The target, a helix-turn-helix transcriptional regulator from Gemmatimonadota (possibly one domain of it): MTAPSVAEVTDHRTVPLEVLREFARSEAERTSLRHAAEDAGVGRSTIHKFIMGGTTPHPRVRRLLALWYLRRMQGVDEVELIRPYAAALDVLLAQVPATTVQRVTLGVLASIRDGIAAEGEDPPRWLDVLRRRRVGWMLGHPSVKD

The starting antibody Fv: VH: DVQLQESGPSLVKPSQTLSLTCSVTGDFVSLKSWSWIRKFPGNRLEYMGYVLFNGRSSYNPSLKSRISITRDTSKNQYYLDLNSVTTEDTATYYCANLWQGYWGQGTLVTVSA VL: DIVLTQSPATLSVTPGNSVSLSCRASQSISIYLHWYQQKSHESPRLLIKAASERVSGIPSRFSGSGSGTDFTLSINSVETEDFGMYFCQQYDDSPWTFGGGTKLEIK

A model of the two together, with the target as the first chain:
């Protein structure tokens, strides 16, 4: 399992500007203008001009904002998707020592995947997402800390 | 033309839950972030929190989990619930969209025995 | 939390004279500050956004200036309709905060 490439993500031009603007507003309100700018990969004055409305951003900026939105929406959707399965795993593995619980978790998920594959079936989306996030966590990858 | 209107009780007893409704016309609750602000008798304004366009909420830490802001997109309304009120929660409550500068007319809520 | 300190708390003025209202932030907020007017029994009205940008429909006698920590709202030739409360609000960092207000009243 690998993270999708930019080419595998929905075309950023299909995200309406007003959706991007409301998302940027919500992130600046939740955290700060500085934090929102850093997350989006743009300057603070650039995101501020966009948030305040009335401007069409340069195509490069628009692309960065859209990719930021798509990453965050994918992350939000993924968290909700895996929540019940992660909770169930936490219950099942509550007695596993903290020093080994991550490795045991990945082993359990791999066994489920292998069993499904032996029947010629594709793994359910929640399994792929949860495995990817747990592998990323082991490697120190920032995108899976939440 | 966007209009916001607060509704709910004007008197609440201590320890009860204060519940207010904001009705929105001229825009969609589902498409924007909407907030609650209150003004205390001494003219101090406090930003209470908001519900985001994706339905998640965030709150001023000063309200310490006493607050809940939710929405009903089918009615185009969003709500404030403030638990365990005391007389110090007496204020005029406003619903608002601060990015666009839209405010409701405000509703005075008095907390007294 | 970012504290906004407004001064003076009350400003008495004869119509026709000019005034300046101060808002000071406890840390730099760049230009990310709004000014509101609130008259008795009305909701706040946005006057100036981003420290200096007058909102459409606001009379030109209102102007805003400043950046960083020190901000000023100026009203040239105050009119009787201008009396009321004025608040600054920062939107640089969460939670958003308001100043304590300046009451503009007739002398």
């Amino acid at each position: 399992m690998t993270a999708p490439s930019v080419a595998e993500v929905t075309d950023h031009r299909t995200v309406p500007l007003e959706v991007l603007r409301e998302f940027a507003r919500s992130e600046a309100e939740r955290t700060s203008l500085r934090h929102a700018a850093e997350d989006a990969g743009v300057g603070r004055s650039t995101i501020h001009k966009f948030i305040m409305g009335g401007t069409t951003p340069h195509p490069r900026v628009r692309r960065l904002l859209a990719l930021w939105y798509l990453r965050r929406m994918q992350g939000v959707d993924e968290v909700e998707l895996i929540r019940p399965y992660a909770a169930a795993l936490d219950v099942l593995l509550a007695q596993v020592p903290a020093t080994t619980v991550q490795r045991v978790t990945l082993g359990v998920l791999a066994s489920i995947r292998d069993g499904i594959a032996a029947e010629g079936e594709d793994p359910p989306r929640w399994l792929d997402v949860l495995r990817r996030r747990r592998v990323g966590w082991m490697l120190g990858h920032p995108s899976v800390k939440d | 033309d966007v209009q916001l209107q607060e509704s709910g009780p004007s008197l609440v007893k201590p320890s009860q839950t204060l519940s207010l409704t904001c009705s929105v016309t001229g825009d969609f609750v589902s498409l924007k972030s909407w907030s609650w602000i209150r003004k205390f008798p001494g003219n101090r304004l406090e930003y209470m929190g908001y519900v985001l366009f994706n339905g998640r909420s965030s709150y001023n830490p000063s309200l310490k989990s006493r607050i809940s802001i939710t929405r009903d997109t089918s009615k185009n309304q969003y709500y404030l619930d403030l638990n365990s009120v005391t007389t110090e929660d007496t204020a005029t409550y406003y619903c608002a969209n601060l990015w666009q500068g839209y405010w409701g007319q405000g509703t005075l809520v008095t907390v007294s025995a | 939390d970012i504290v906004l300190t407004q001064s003076p708390a009350t400003l008495s003025v004869t119509p026709g004279n000019s005034v300046s209202l101060s808002c000071r932030a406890s840390q730099s907020i760049s230009i990310y500050l709004h000014w509101y007017q609130q008259k008795s029994h009305e909701s706040p009205r946005l006057l100036i956004k981003a420290a200096s940008e007058r909102v459409s429909g606001i009379p030109s006698r209102f102007s805003g200036s400043g950046s960083g920590t020190d901000f000023t709202l100026s009203i040239n030739s105050v009119e009787t309709e201008d009396f009321g409360m004025y608040f600054c609000q920062q939107y640089d960092d969460s939670p958003w905060t308001f100043g304590g207000g300046t009451k503009l009243e007739i002398k």

The site was mostly helical. The heavy chain lay along target residues E22 to R30, with heavy W99 also reaching I51 and M52. The light chain covered T31 to L33, R44 and H48. Antibody residues are marked heavy or light and numbered sequentially along each chain; unmarked residues belong to the target.

All structures and outcomes here were computed, so each verdict reflects a predicted interface rather than a laboratory measurement. Each design was made from, and compared with, the best so far, called the parent.

## Design 1: heavy 99 and light 31

Heavy W99N + light I31F was predicted to impair binding severely. In CDR-H3, the tryptophan had rested against R25, A28, I51 and M52 and hydrogen-bonded to E29. The antibody now adopted a different pose, with the asparagine against P16 and light 31 moved from the edge of H48 to R13. Losing the large ring plausibly removed an anchor.

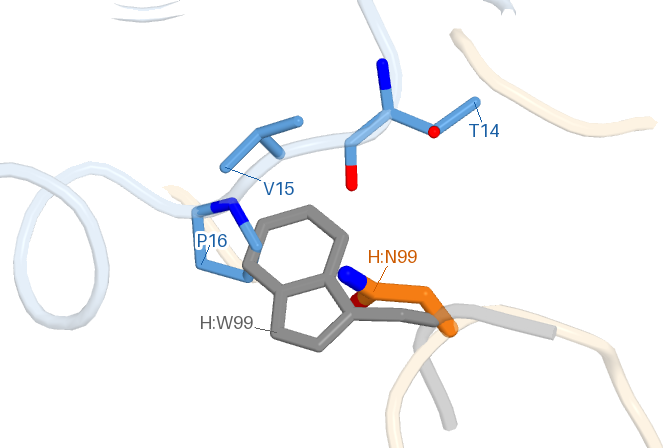
Heavy W99N near target T14, V15 and P16, with the old binder laid onto the new pose (old side chain gray, new orange, target blue). Only one of the repeated predictions is pictured each time, with dashes for its possible hydrogen bonds; the description keeps to bonds found in a majority of the models.

## Design 2: heavy 99 and light 93

Heavy W99Y + light D93K was also predicted to impair binding greatly. The pose shifted again, placing the tyrosine on P16, while light 93 left S32 and only grazed T56. An aromatic ring alone may not replace tryptophan's breadth and hydrogen-bonding NH, though the light-chain charge reversal could have contributed.

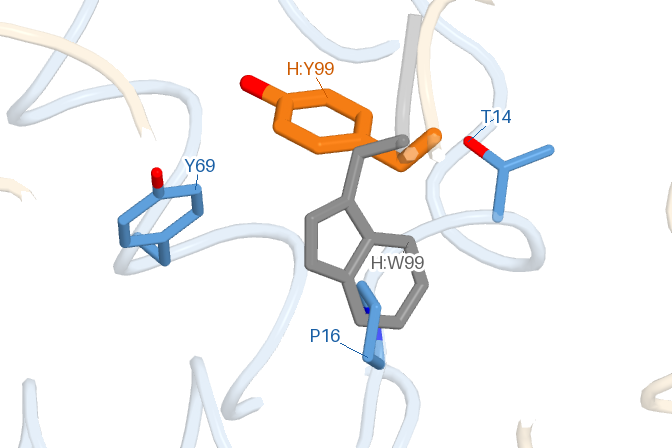
Heavy W99Y near target T14, P16 and Y69, with the old binder laid onto the new pose.

## Design 3: heavy 54 and light 32

Heavy N54F + light Y32F left predicted binding about the same. Heavy 54 went from brushing M73 to packing against it, with no evident benefit. Light F32 kept the tyrosine's contacts with L33, R44 and H48, suggesting that the ring mattered more than its hydroxyl.

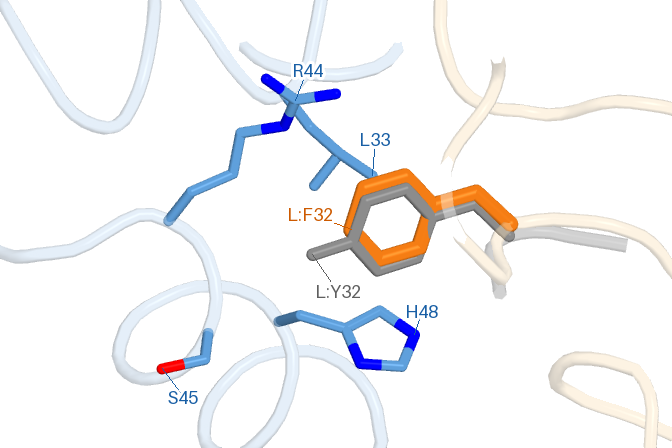
Light Y32F beside target L33, R44, S45 and H48.

## Design 4: heavy 56 and 99

Heavy R56H + W99E was predicted to impair binding drastically. No reliable pose emerged. Heavy R56 had made no consistent contact, so suspicion fell on position 99, where glutamate would put a negative charge beside E29 and fail to cover the nonpolar I51 and M52.

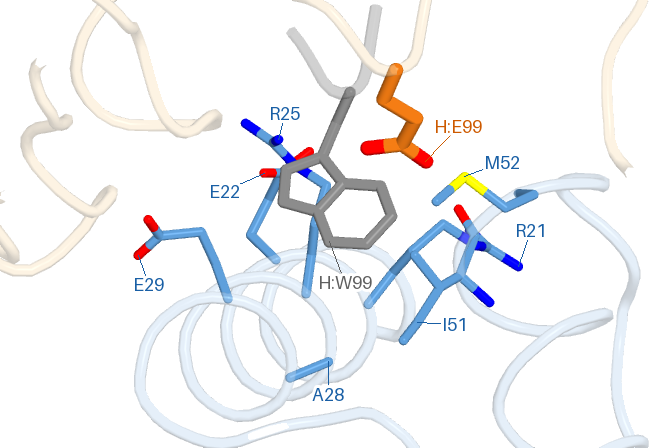
Heavy W99E with target residues including R25, A28, E29, I51 and M52.

## Design 5: heavy 35 and light 91

For heavy S35A + light Y91F, binding was predicted to be much impaired. The complex could not be placed with confidence. Heavy S35 had no stable contact, whereas light Y91, in CDR-L3, had packed against L33 and H48 and hydrogen-bonded to H48. Its missing hydroxyl was a likely cause, although an indirect effect of heavy A35 remained possible.

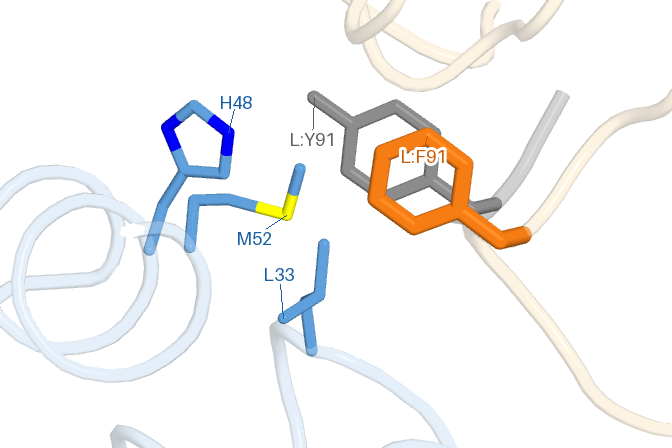
Light Y91F with target L33, H48 and M52.

## Design 6: heavy 58 and 100

Heavy S58Y + Q100E was predicted to improve binding, and this design became the parent. In CDR-H2, the tyrosine reached R30, which the serine had not steadily touched. Heavy Q100 had only skimmed R25, but glutamate formed a salt bridge with it, despite lying near the like-charged E22. Heavy S33 also gained a backbone hydrogen bond to E22, and heavy Y50 packed against S26. Either change could have helped, since arginines pair well with both rings and acids.

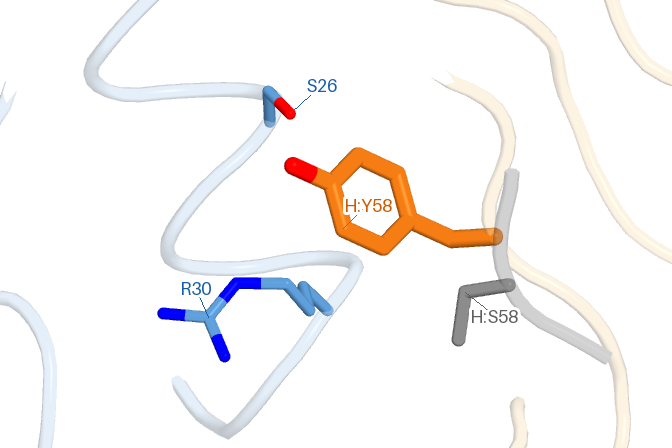
Heavy S58Y beside target S26 and R30.

## Design 7: heavy 31 and 52

Heavy L31A + L52N was predicted to improve binding relative to design 6, and both changes were carried into the new parent. Asparagine kept the leucine's packing on S26 and added a hydrogen bond, a natural match for a serine. Alanine loosened the contact of heavy 31 with M1. Heavy Y50 picked up packing and a hydrogen bond to the backbone at R30, while heavy S33 lost its bond to E22.

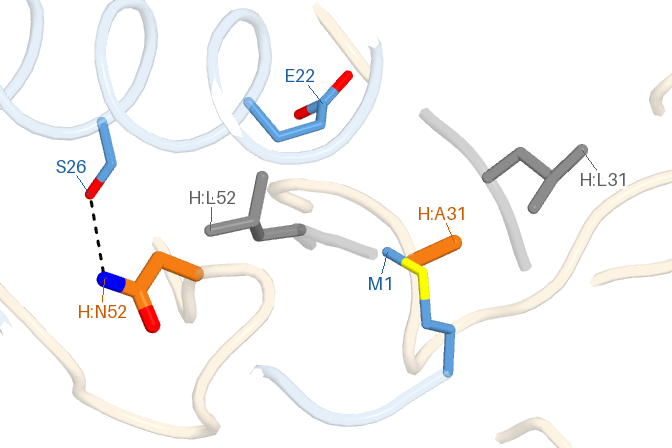
Heavy L52N and L31A with target M1, E22 and S26.

## Design 8: heavy 35 and light 94

Heavy S35N + light S94R was predicted to impair binding sharply. Light S94 had nestled against T31, the two joined by a backbone hydrogen bond; arginine lost both contacts and kept only a bond to the R30 backbone. Heavy 35 lost its faint touch on E29, and heavy Y50 lost its hold on R30 and a bond to S26. New contacts from heavy S33 and light I31 did not compensate. The arginine may have been too bulky for this close approach.

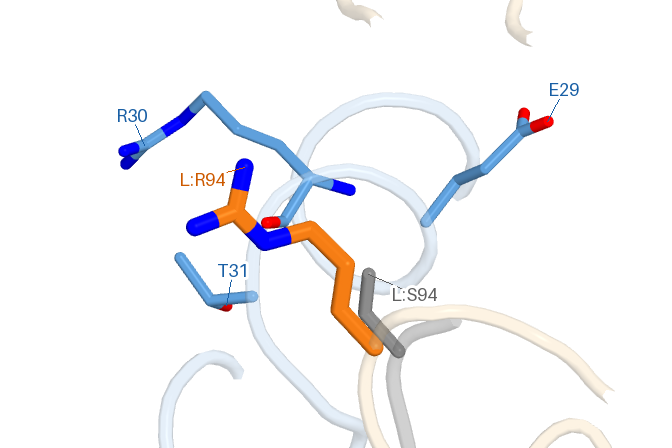
Light S94R near target E29, R30 and T31.

## Design 9: heavy 56 and light 93

With heavy R56I + light D93S, predicted binding hardly moved. Heavy 56 gave up a marginal contact with V76, and light 93 went from packing on S32 to brushing T31 and S32. Both side chains appeared peripheral.

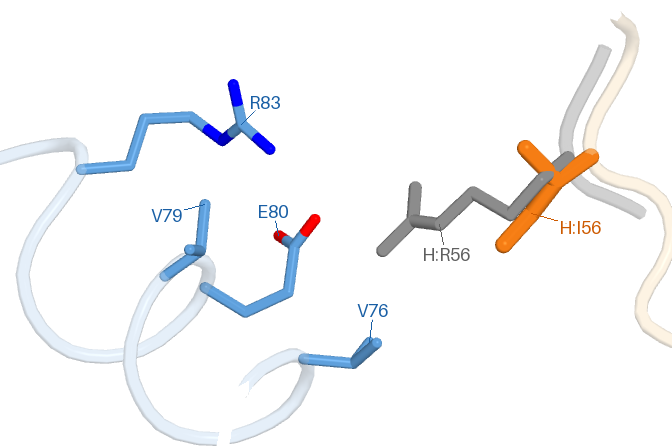
Heavy R56I with target V76, V79, E80 and R83.

## Design 10: heavy 32 and 58

Heavy K32D + Y58F was predicted to impair binding. Heavy 32 traded its packing on E22 for a salt bridge with R25, and the framework residue light K49 lost contact with M52. Phenylalanine still lay against R30. The aspartate may have competed with heavy E100 for R25 on an otherwise acidic stretch; an added salt bridge did not guarantee a gain.

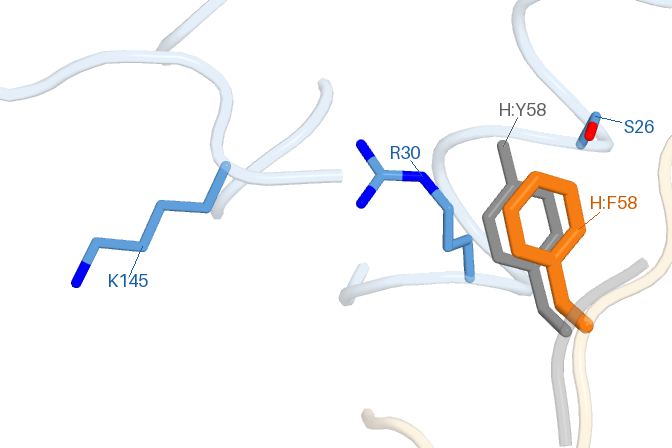
Heavy Y58F with target S26, R30 and K145.

## Design 11: heavy 53 and light 91

Predicted binding was impaired by heavy F53L + light Y91S. In the parent, heavy F53 had spread across A3, E22, F23 and Y69, whereas leucine reached only V19 and E22. Light S91 lost H48 altogether and scarcely met L33, and heavy W99 slipped off A28. Both changes removed aromatic surface, so either could have been responsible.

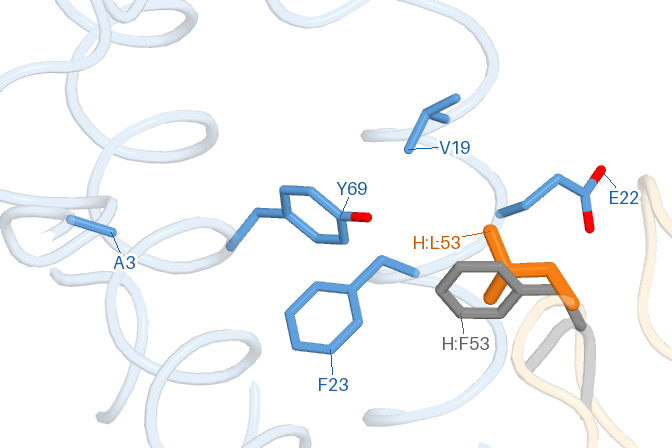
Heavy F53L among target A3, V19, E22, F23 and Y69.

## Design 12: heavy 56 and 58

Heavy R56I + Y58S made little difference to predicted binding. Isoleucine packed against V76, which arginine had only grazed, and serine still contacted R30, although heavy Y50 lost its contacts there. The tolerated return to serine hinted that heavy E100 had mattered more in design 6, unless the isoleucine was masking a loss.

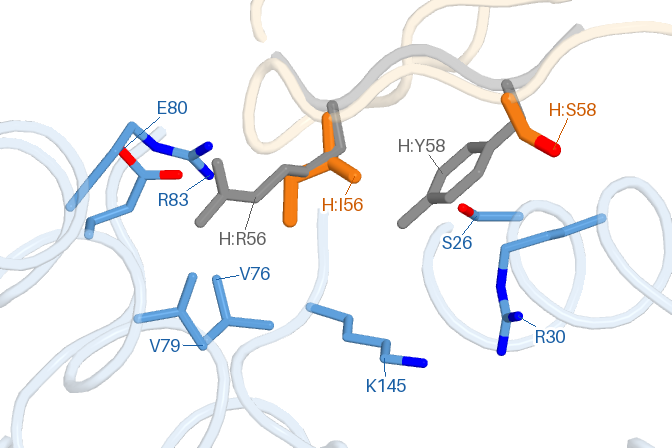
Heavy R56I and Y58S with target residues including S26, R30 and V76.

## Design 13: heavy 52 and 56

Heavy N52H + R56I was predicted to impair binding. Histidine kept both the packing and the hydrogen bond with S26, and isoleucine lost only a slight touch on V76, so the contacts did not explain the result. Because heavy R56I had appeared in two neutral designs, the bulkier histidine was the likelier cause.

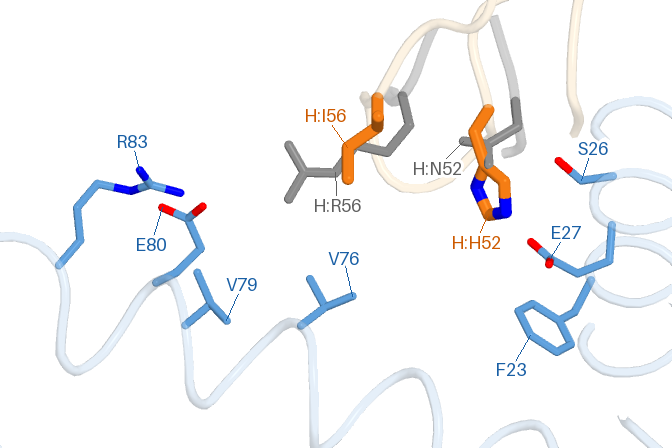
Heavy N52H and R56I with target residues including F23, S26, E27 and V76.

## Design 14: heavy 32 and 35

Predicted binding was essentially unchanged by heavy K32H + S35E. Histidine kept the lysine's packing on E22 and added a hydrogen bond, and heavy S33 regained its own bond to E22. Heavy 35, previously just touching E29, now pressed a like charge against it. Gains and repulsion may have cancelled.

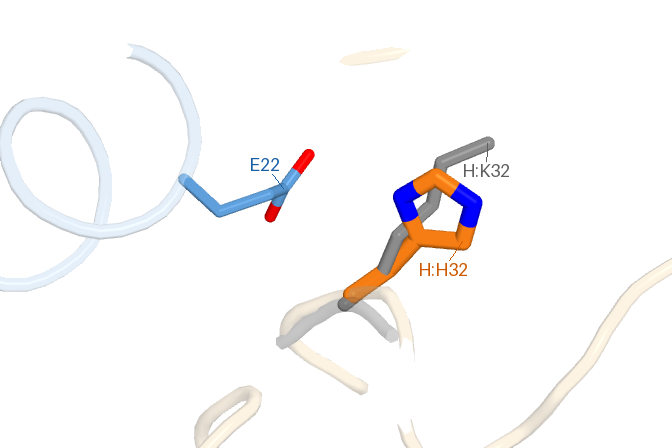
Heavy K32H beside target E22.

## Design 15: light 32 and 94

Light Y32W + S94L was predicted to impair binding heavily. The prediction settled on no dependable pose. Light Y32 had fitted against L33, R44 and H48, and light S94 against T31. Both replacements were larger, so crowding at either place was plausible; at light 94, this would agree with design 8.

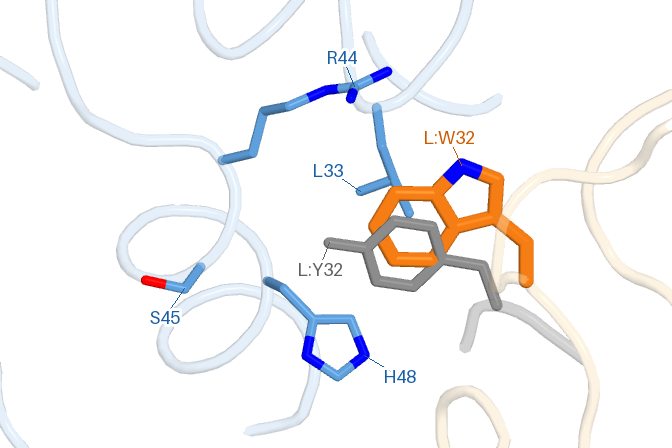
Light Y32W with target L33, R44, S45 and H48.

## Design 16: heavy 30 and 50

Heavy S30N + Y50D was predicted to impair binding. Heavy Y50 had lain across S26, E29 and R30, hydrogen-bonding to S26 and R30. Aspartate lost all of this and brought a negative charge near E29. Heavy Y47 also lost its packing on E29, and heavy N52 its bond to S26. Heavy 30 had merely brushed M1, so the tyrosine probably accounted for most of the loss.

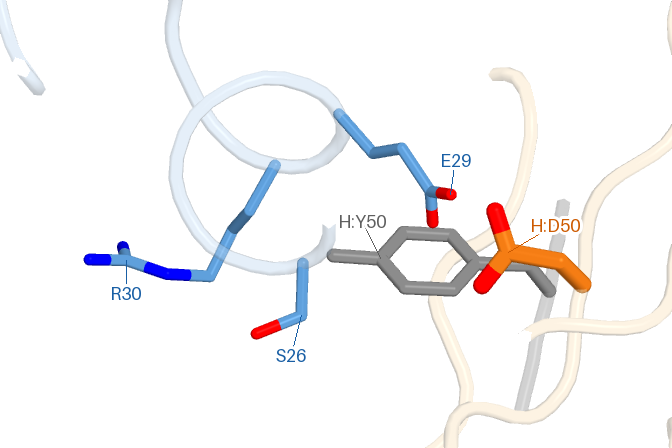
Heavy Y50D beside target S26, E29 and R30.

## Design 17: heavy 31 and light 92

Heavy A31L + light D92E had no clear effect on predicted binding. Glutamate preserved the aspartate's salt bridge with R44 and backbone hydrogen bond with L33. The restored leucine, like alanine, only skimmed E22, which suggested that heavy N52 had supplied most of the gain in design 7.

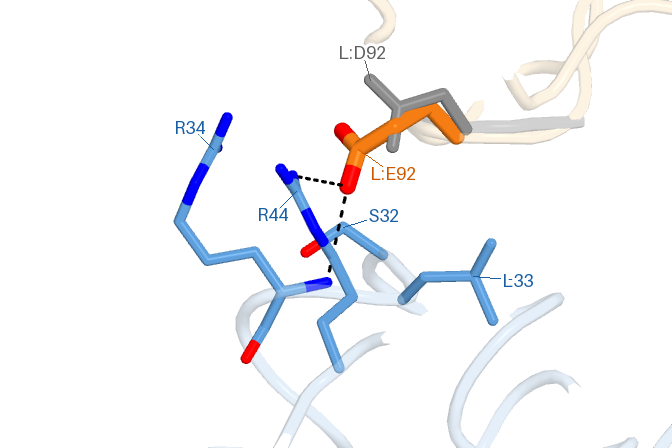
Light D92E with target S32, L33, R34 and R44.

## The final design

The best overall was design 7, carrying heavy L31A + L52N + S58Y + Q100E with the light chain unchanged. Its interface was modelled confidently, and it was predicted to bind much better than the starting antibody.

Its sequence: VH: DVQLQESGPSLVKPSQTLSLTCSVTGDFVSAKSWSWIRKFPGNRLEYMGYVNFNGRSYYNPSLKSRISITRDTSKNQYYLDLNSVTTEDTATYYCANLWEGYWGQGTLVTVSA VL: DIVLTQSPATLSVTPGNSVSLSCRASQSISIYLHWYQQKSHESPRLLIKAASERVSGIPSRFSGSGSGTDFTLSINSVETEDFGMYFCQQYDDSPWTFGGGTKLEIK

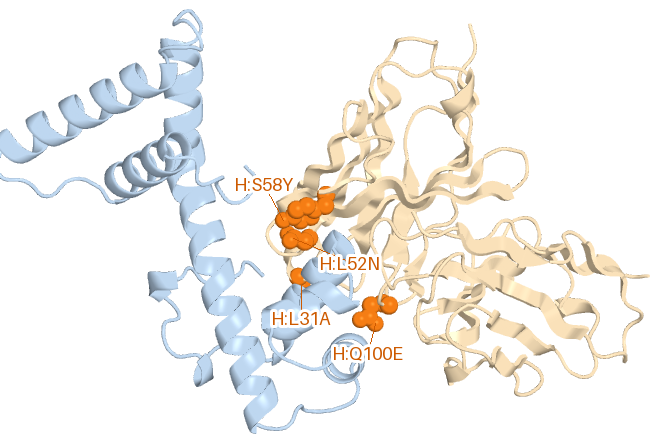
The whole final complex, with the target pale blue, the binder pale orange and the side chains that differ from the start as orange spheres.

## What this target wants

The predictions favored an aromatic core: tryptophan at heavy 99 between R25 and M52, tyrosine at heavy 50 along S26 to R30, phenylalanine at heavy 53 by F23, and tyrosine at light 91 bonding to H48. Light 32 accepted tyrosine or phenylalanine. Heavy Y47 and light W96 also flanked E29 but were never varied.

Around that core, they favored an acid at heavy 100 for R25, either acid at light 92 for R44, a compact hydrogen-bonding asparagine at heavy 52 for S26, and a small serine at light 94 against T31. Heavy 31, 54, 56 and 58 appeared more forgiving.

Since changes came in pairs, these assignments remain inferences. The predictions argued against shrinking the core rings, replacing them with acids near E29, adding a second acid for R25 at heavy 32, or enlarging light 94.